The target was a DsrE family protein from a Nitrospirota bacterium.

Target sequence: MSKTIAILLSTTPYSFENTHTAAKIAEAALSKGHEVTIFASGDGVHNFTKGQKAKGIPNASDVFSKLIEKGLSVELCGTCLVFRGIKEDTQLDGANPSTLKKLFEITKKSDVFINLGI

Starting minibinder: QKKERVRIIDLAELLSLGLSIRTLREIVKSLFRRAFSRGEKVIFDLEGFSDRRDRQKAARLIVDALKEA

Structure prediction before any mutation:
């Protein structure tokens, strides 16, 4: 029986290691057949915008697009998107605007919850 | 239904105990196995670090333990 892992990602890509950590946890858990949800809050919503360019390293949007194709669920704090002026058409396919109420539900239902911090 | 026990693991406190990285990995691996096999809920909290390098060590510990669990 699969288990559920939820990850809270609150930091922007490239300036913090947390993007890499979230991706590695998600990859490992999906490979073991677990359900994985990343909830992005605050500046963490920036990890899921289209059109990022990083030289010499994988960019965050490409990494997460591939994980979404493998079954990763992505929930984005909608208020956080509005505060930052991030429009729906700039968000990755499969990354869903969401709410803090949904975060509490995800946290409660998960078998493992990981707060990556800031 | 029965109330489920929740374990909240402050990684900064855990790393401050002076245990070897090998011992810390076994502890975290056991916590993952308890969540996957026994239905015990676990929360790993990395909020408490003041040094990013220490948080990176905790993150690597979690990734490695998860892969081994």
């Amino acid at each position: 029986m699969s288990k559920t892992i939820a990850i809270l990602l609150s930091t922007t890509p490239y300036s913090f290691e947390n993007t890499h950590t979230a991706a590695k946890i998600a990859e490992a858990a999906l490979s073991k057949g677990h359900e994985v949800t990343i909830f992005a809050s605050g500046d963490g919503v920036h990890n899921f915008t289209k059109g990022q360019k990083a030289k010499g390293i994988p960019n965050a949007s490409d990494v997460f697009s591939k994980l979404i194709e493998k079954g990763l669920s992505v929930e984005l704090c909608g208020t956080c998107l509005v505060f930052r002026g991030i429009k729906e058409d700039t968000q990755l396919d499969g990354a869903n605007p969401s709410t803090l109420k949904k975060l509490f539900e995800i946290t409660k239902k998960s078998d493992v919850f990981i707060n990556l911090g800031i | 239904q029965k109330k489920e026990r929740v374990r909240i693991i402050d990684l900064a406190e855990l790393l401050s105990l002076g245990l070897s990285i090998r011992t810390l990995r076994e502890i975290v691996k056991s916590l993952f196995r308890r969540a996957f096999s026994r239905g015990e809920k676990v929360i790993f909290d990395l909020e408490g670090f003041s040094d990013r390098r220490d948080r990176q060590k905790a993150a690597r510990l979690i990734v490695d333990a998860l892969k081994e669990a």

All structures and binding effects described here, however plausible, were computed rather than measured.

## Design 1: positions 36 and 44

Relative to the starting binder, mutating phenylalanine 36 to tyrosine and phenylalanine 44 to leucine made the predicted interaction much weaker. Phe36, in the binder's second helix, had rested against the target's Lys3, Ile5 and His34. Phe44, in its second strand, had covered the target's Val112 and Ile114 while forming backbone hydrogen bonds with Phe113 and Asn115. No reliable complex emerged for the variant, and the added hydroxyl and the lost ring could not be judged separately.

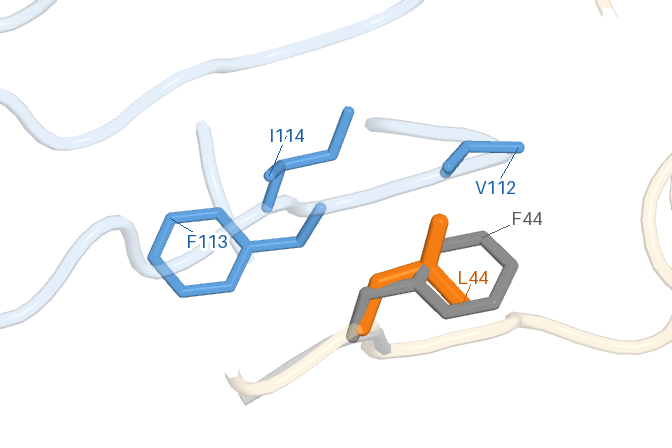
Phenylalanine 44 to leucine near Val112, Phe113 and Ile114, with the old side chain gray, the new one orange and target residues blue. The close-ups each come from a single predicted structure, whose polar contacts are dashed; some don't hold up in repeat predictions, and the text doesn't count them.

## Design 2: position 48

The glycine 48 to alanine variant was predicted to bind far worse. Neither residue kept a steady hold on the target from this binder loop, and the contacts gained elsewhere did not explain the decline. Glycine permits backbone angles that alanine resists, and the loop may have needed them.

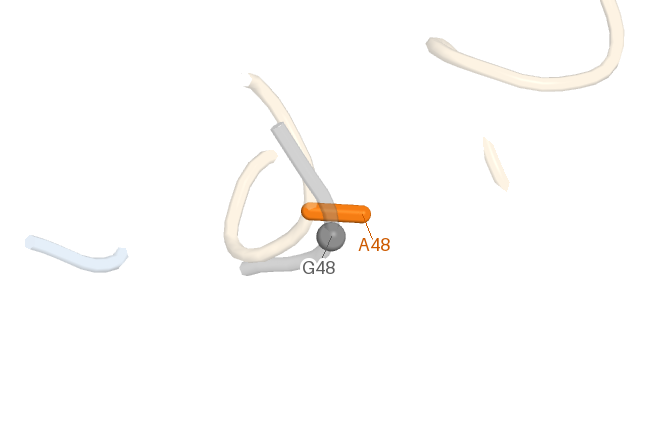
Glycine 48 to alanine, with no target residue close enough to draw.

## Design 3: position 30

With serine 30 mutated to aspartate, predicted affinity was about level with the best design so far, still the starting binder. This position in the second helix had no lasting target contact before or after, which probably let it tolerate a charge. The mutation was not kept.

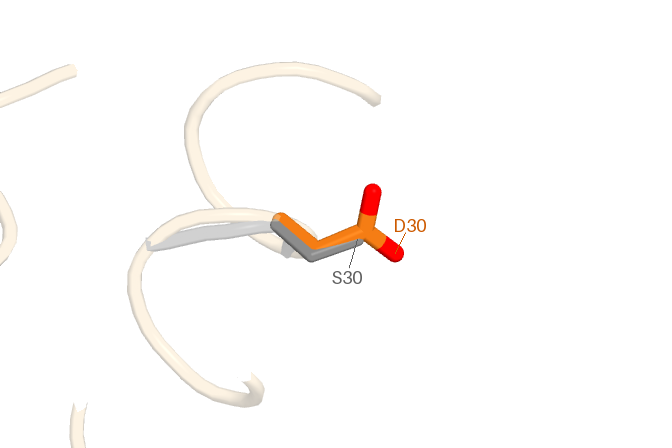
Serine 30 to aspartate, with no target residue within drawing range.

## Design 4: positions 35 and 47

Mutating alanine 35 to methionine and glutamate 47 to tyrosine sharply weakened predicted binding. The binder's Ala35 had grazed the target's Lys3, Asp111 and Val112, while Glu47, in the loop, had hydrogen-bonded to the target's Asn115. The variant could not be placed with confidence. Crowding by methionine or loss of the glutamate's bond could have contributed.

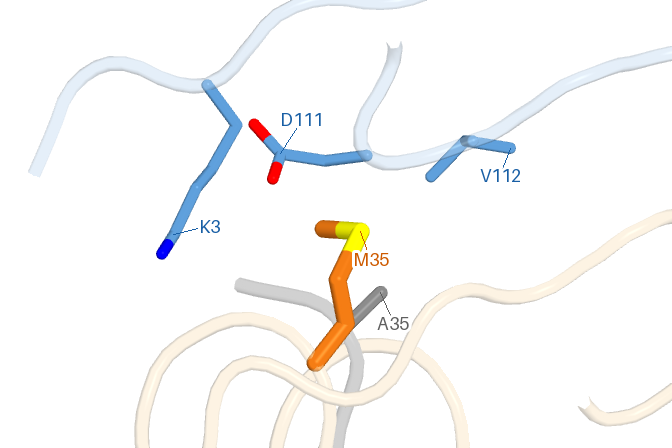
Alanine 35 to methionine beside the target's Lys3, Asp111 and Val112.

## Design 5: positions 32 and 42

For the variant combining phenylalanine 32 to histidine with valine 42 to isoleucine, computed affinity declined steeply. Phe32, in the binder's second helix, had leaned on the target's Val112, and Val42 had paired its backbone with the target's Asp111 and Phe113. No dependable binding arrangement was found. A polar histidine may have suited the greasy valine poorly, though the extra bulk at 42 could also have mattered.

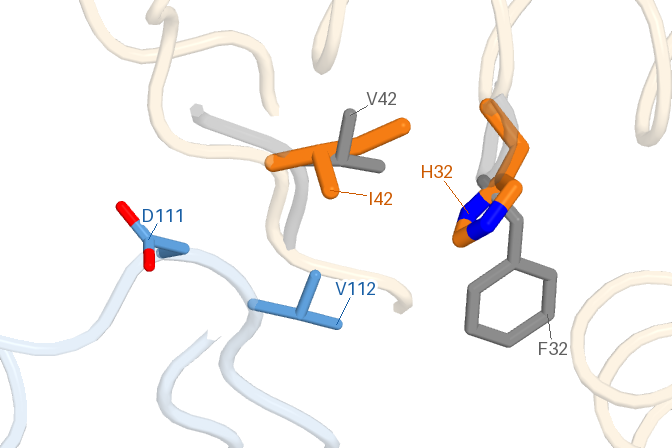
Valine 42 to isoleucine and phenylalanine 32 to histidine, with the target's Asp111 and Val112.

## Design 6: position 32

Compared with the best design so far, phenylalanine 32 to leucine made the modelled interaction much weaker. Leucine still touched the target's Val112, but the binder's Leu66 lost the target's Ile25 and Ala28, even as Val63 reached Ile25. Being hydrophobic was apparently not enough: the larger ring may have helped position the binder's helices.

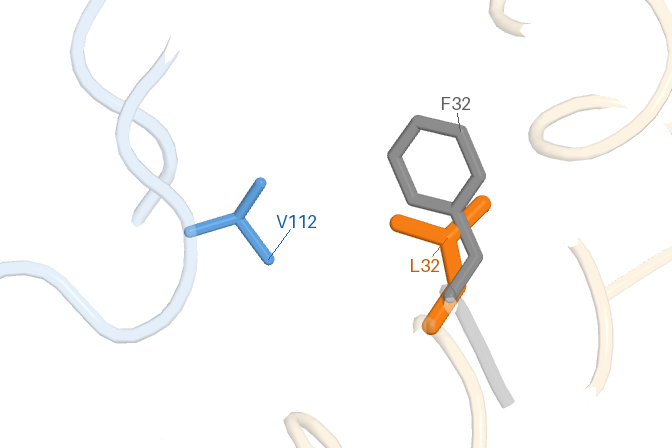
Phenylalanine 32 to leucine next to the target's Val112.

## Design 7: position 62

The isoleucine 62 to tyrosine variant was expected to bind far worse. From the binder's third helix, Ile62 had made a hydrophobic contact with Ile25 in a target helix. With tyrosine, the binder's placement became uncertain, perhaps because a long ring with a polar tip did not fit that space.

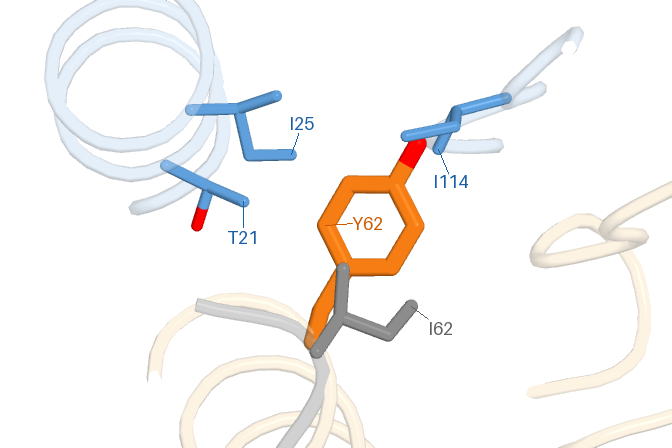
Isoleucine 62 to tyrosine, laid onto the earlier design's pose, with the target's Thr21, Ile25 and Ile114.

## Design 8: position 35

When alanine 35 was mutated to glycine, predicted affinity was greatly lowered. Alanine had only brushed the target's Lys3, Asp111 and Val112, yet the variant gave no trustworthy complex. Glycine tends to destabilize helices, so alanine may have mattered more to the binder's own structure than its light contacts suggested.

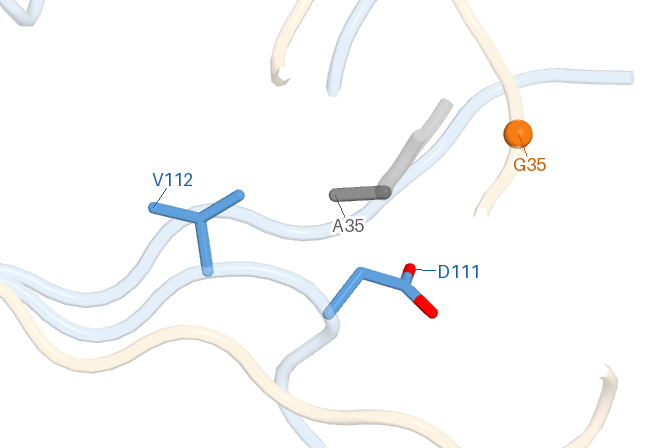
Alanine 35 to glycine, overlaid on the earlier design's pose, with the target's Asp111 and Val112.

## Design 9: position 44

Phenylalanine 44 to threonine severely weakened computed binding. Threonine preserved the backbone bonds to the target's Phe113 and Asn115 and still touched Ile114, but no longer reached Val112. The binder's Phe36 and Val42 picked up that valine, while Phe36 left the target's Ile5 and His34. Strand pairing evidently did not replace a broad hydrophobic side chain.

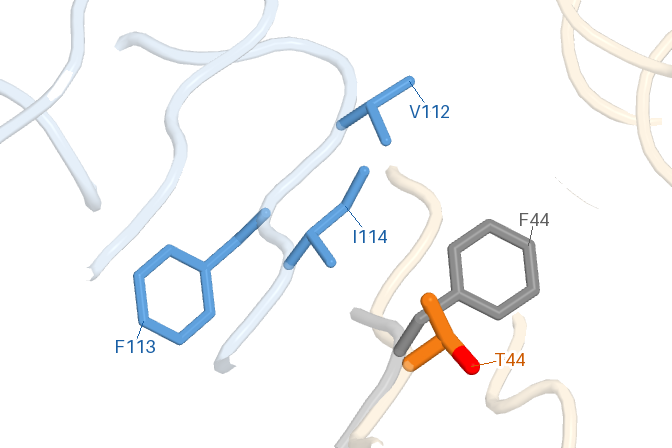
Phenylalanine 44 to threonine alongside the target's Val112, Phe113 and Ile114.

## Design 10: position 56

For the glutamine 56 to asparagine variant, predicted affinity held roughly steady. Both amides lay against the target's Glu17 from the binder's third helix, so the shorter one seemed to do the same job. The starting binder remained the best design so far.

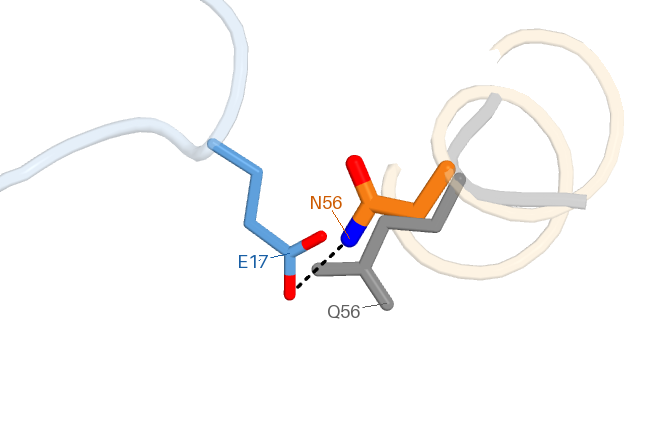
Glutamine 56 to asparagine beside the target's Glu17.

## Design 11: positions 32 and 52

Against the best design so far, phenylalanine 32 to asparagine with arginine 52 to glutamate made the predicted interaction far weaker. Phe32 had covered the target's Val112, and Arg52, in the binder's third helix, had hydrogen-bonded to the backbone of the target's Ser15. No credible complex was obtained. Losing the ring and placing an acid near the target's Glu17 were both plausible causes.

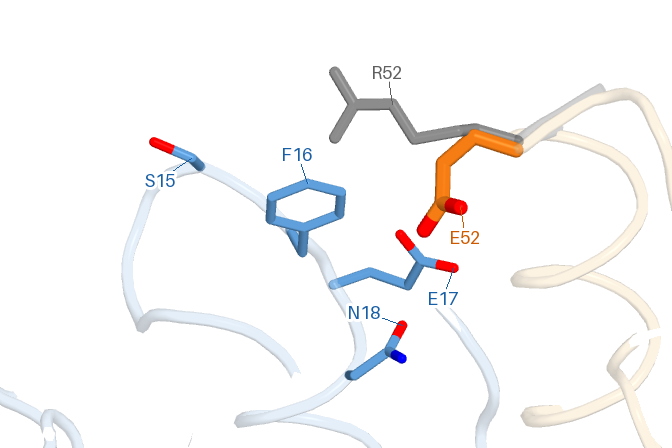
Arginine 52 to glutamate, laid onto the earlier design's pose, with the target's Ser15, Phe16, Glu17 and Asn18.

## Design 12: positions 42 and 52

The variant carrying valine 42 to phenylalanine and arginine 52 to glycine bound much worse in the model. Phe42 retained the backbone bonds to the target's Asp111 and Phe113, but Gly52 lost the bond to Ser15, and the binder's Lys41 lost a hydrogen bond to the target's Ser110. The bulky ring may have disturbed the strand, or glycine may have loosened the helix.

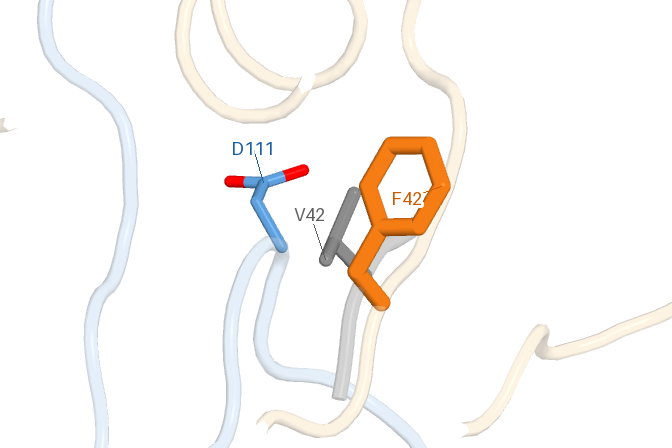
Valine 42 to phenylalanine near the target's Asp111.

## Design 13: position 66

With leucine 66 mutated to methionine, expected affinity was lowered substantially. Leu66, in the binder's third helix, had nestled against the target's Ile25 and Ala28. Methionine kept Ala28 and reached Ile5, Ala29 and Lys32, but gave up Ile25. Its wider reach did not help, possibly because branched leucine fitted more snugly than a flexible chain.

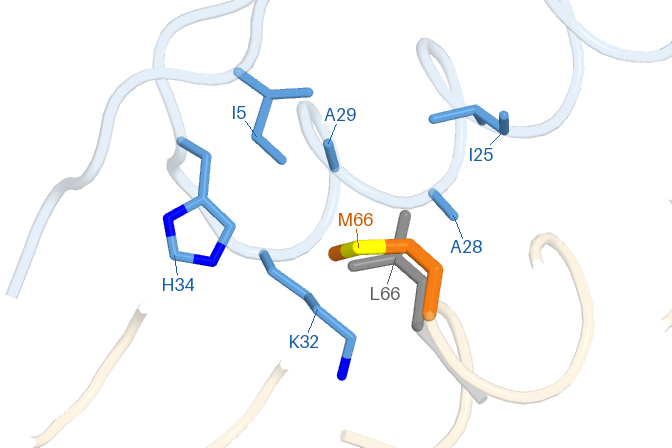
Leucine 66 to methionine among the target's Ile5, Ile25, Ala28, Ala29, Lys32 and His34.

## Design 14: position 46

Leucine 46 to isoleucine weakened predicted binding. Just past the binder's second strand, both residues formed a backbone bond with the target's Asn115 and touched Leu116. However, despite gains elsewhere, the binder's Asp45 and Arg52 lost their hydrogen bonds to the target's Asn115 and Ser15, respectively. Branching next to the backbone may have shifted the loop.

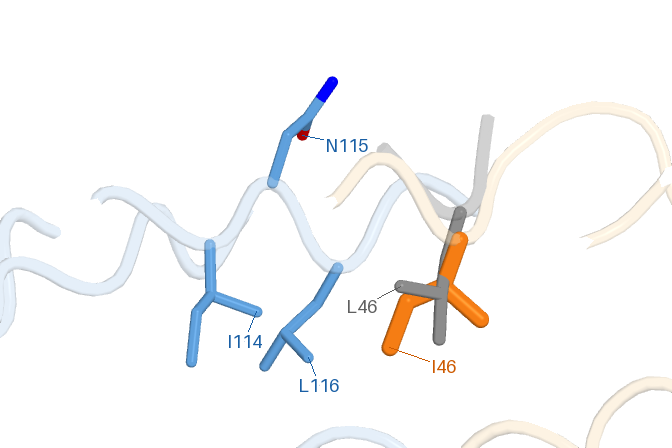
Leucine 46 to isoleucine with the target's Ile114, Asn115 and Leu116.

## Design 15: position 4

For the glutamate 4 to arginine variant, predicted affinity improved. Glu4, in a loop near the binder's amino terminus, had made no stable target contact, whereas arginine formed a salt bridge with the target's Asp111. The reversal probably turned a mismatch of like charges into an attraction. This became the best design so far, and Arg4 was carried forward.

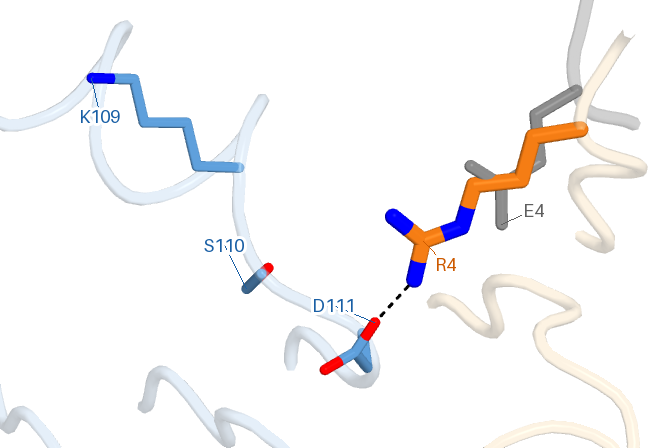
Glutamate 4 to arginine near the target's Lys109, Ser110 and Asp111.

## Design 16: position 32 with Arg4 present

Relative to the new best design so far, phenylalanine 32 to leucine made the computed interaction much weaker. As in design 6, leucine stayed on the target's Val112 while the binder's Leu66 slipped off the target's Ala28. The repeat supported a structural role for the ring, and Phe32 stayed.

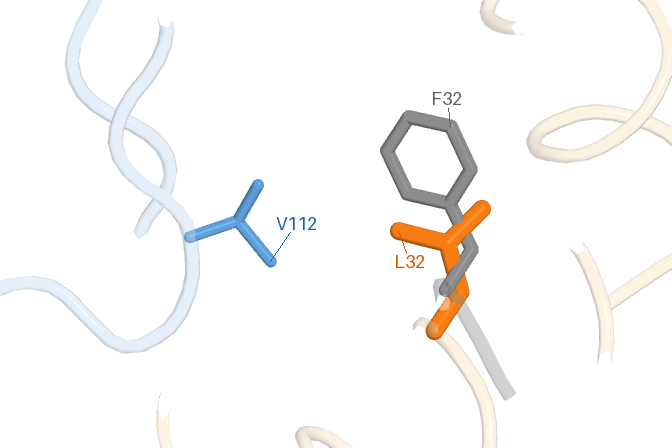
Phenylalanine 32 to leucine against the target's Val112.

## Design 17: positions 46 and 59

The variant pairing leucine 46 to phenylalanine with alanine 59 to glycine was predicted to bind better. Phe46 kept the backbone bond to the target's Asn115 and spread its side-chain contact from Leu116 to Ile114 and Asn115. In the binder's third helix, Gly59 only skimmed the target's Thr21, where alanine had sat firmly. The binder's Glu47, Val63 and Leu66 also gained the target's Gly117, Ile25 and Ala29, respectively. The ring may have filled more hydrophobic surface while glycine made room, but neither mutation was tested alone. Both joined Arg4 in the best design so far.

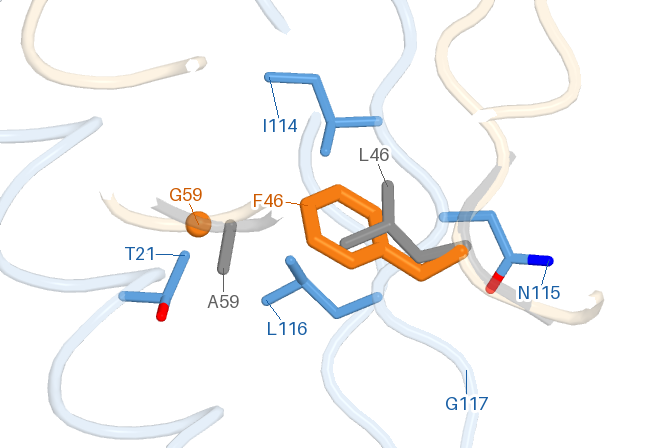
Leucine 46 to phenylalanine and alanine 59 to glycine, with the target's Thr21, Ile114, Asn115, Leu116 and Gly117.

## Design 18: positions 29 and 67

With lysine 29 mutated to arginine and lysine 67 to glutamate, predicted affinity fell below that of the best design so far. Binder position 29 had no steady target contact in either form. Glu67 kept the backbone bond to the target's Lys32 but lost lysine's contact with Ala28. That loss might explain the decline, though the mutations were not separated. Neither was kept.

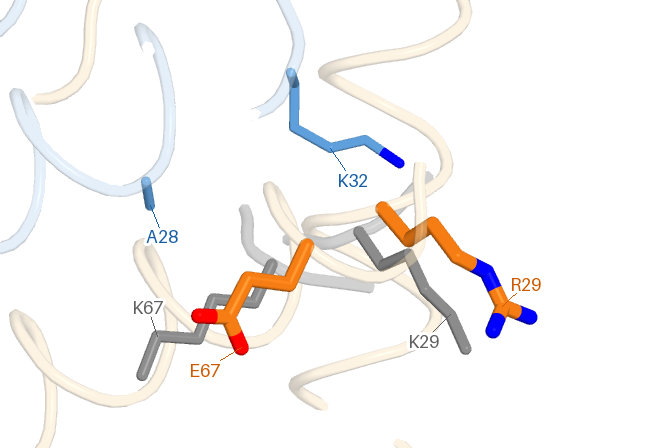
Lysine 67 to glutamate and lysine 29 to arginine, with the target's Ala28 and Lys32.

## The resulting binder

Design 17 was the best overall, combining glutamate 4 to arginine, leucine 46 to phenylalanine and alanine 59 to glycine. Its predicted binding was far better than the starting binder's, and its interface was modelled with confidence.

Final sequence: QKKRRVRIIDLAELLSLGLSIRTLREIVKSLFRRAFSRGEKVIFDFEGFSDRRDRQKAGRLIVDALKEA

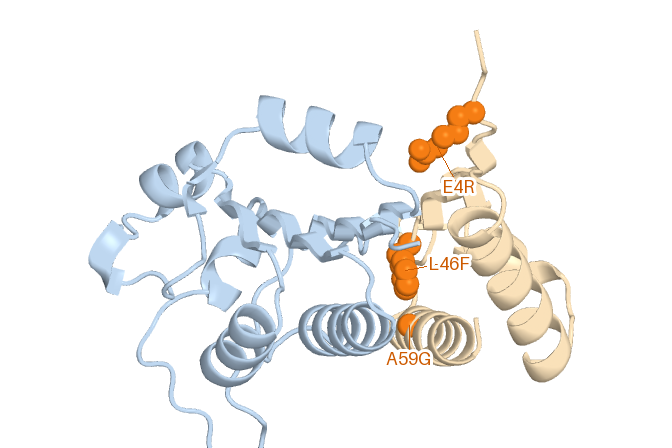
The whole final complex, with the target pale blue, the binder pale orange and side chains that differ from the start as orange spheres.

The predictions favored a binder whose residues 42 to 46 paired their backbone with the target's Asp111 to Asn115, with hydrophobic side chains covering that stretch. Phenylalanine suited binder positions 32 and 44 and, alongside Gly59, position 46, while Phe36 extended the cover to the target's Ile5. Against the target's helical face around Ile25 and Ala28, the favored binder presented branched aliphatic residues: Ile62, Val63 and Leu66. Positive charge suited the acidic edges, with the binder's Arg4 meeting the target's Asp111, and Arg52 and Arg55 meeting Glu17.

The predictions argued against shrinking the binder's rings at 32 or 44, replacing Ala35 with glycine or Gly48 with alanine, and using isoleucine at 46, tyrosine at 62 or methionine at 66. Aspartate at 30 and asparagine at 56 were tolerated, but brought no clear predicted gain.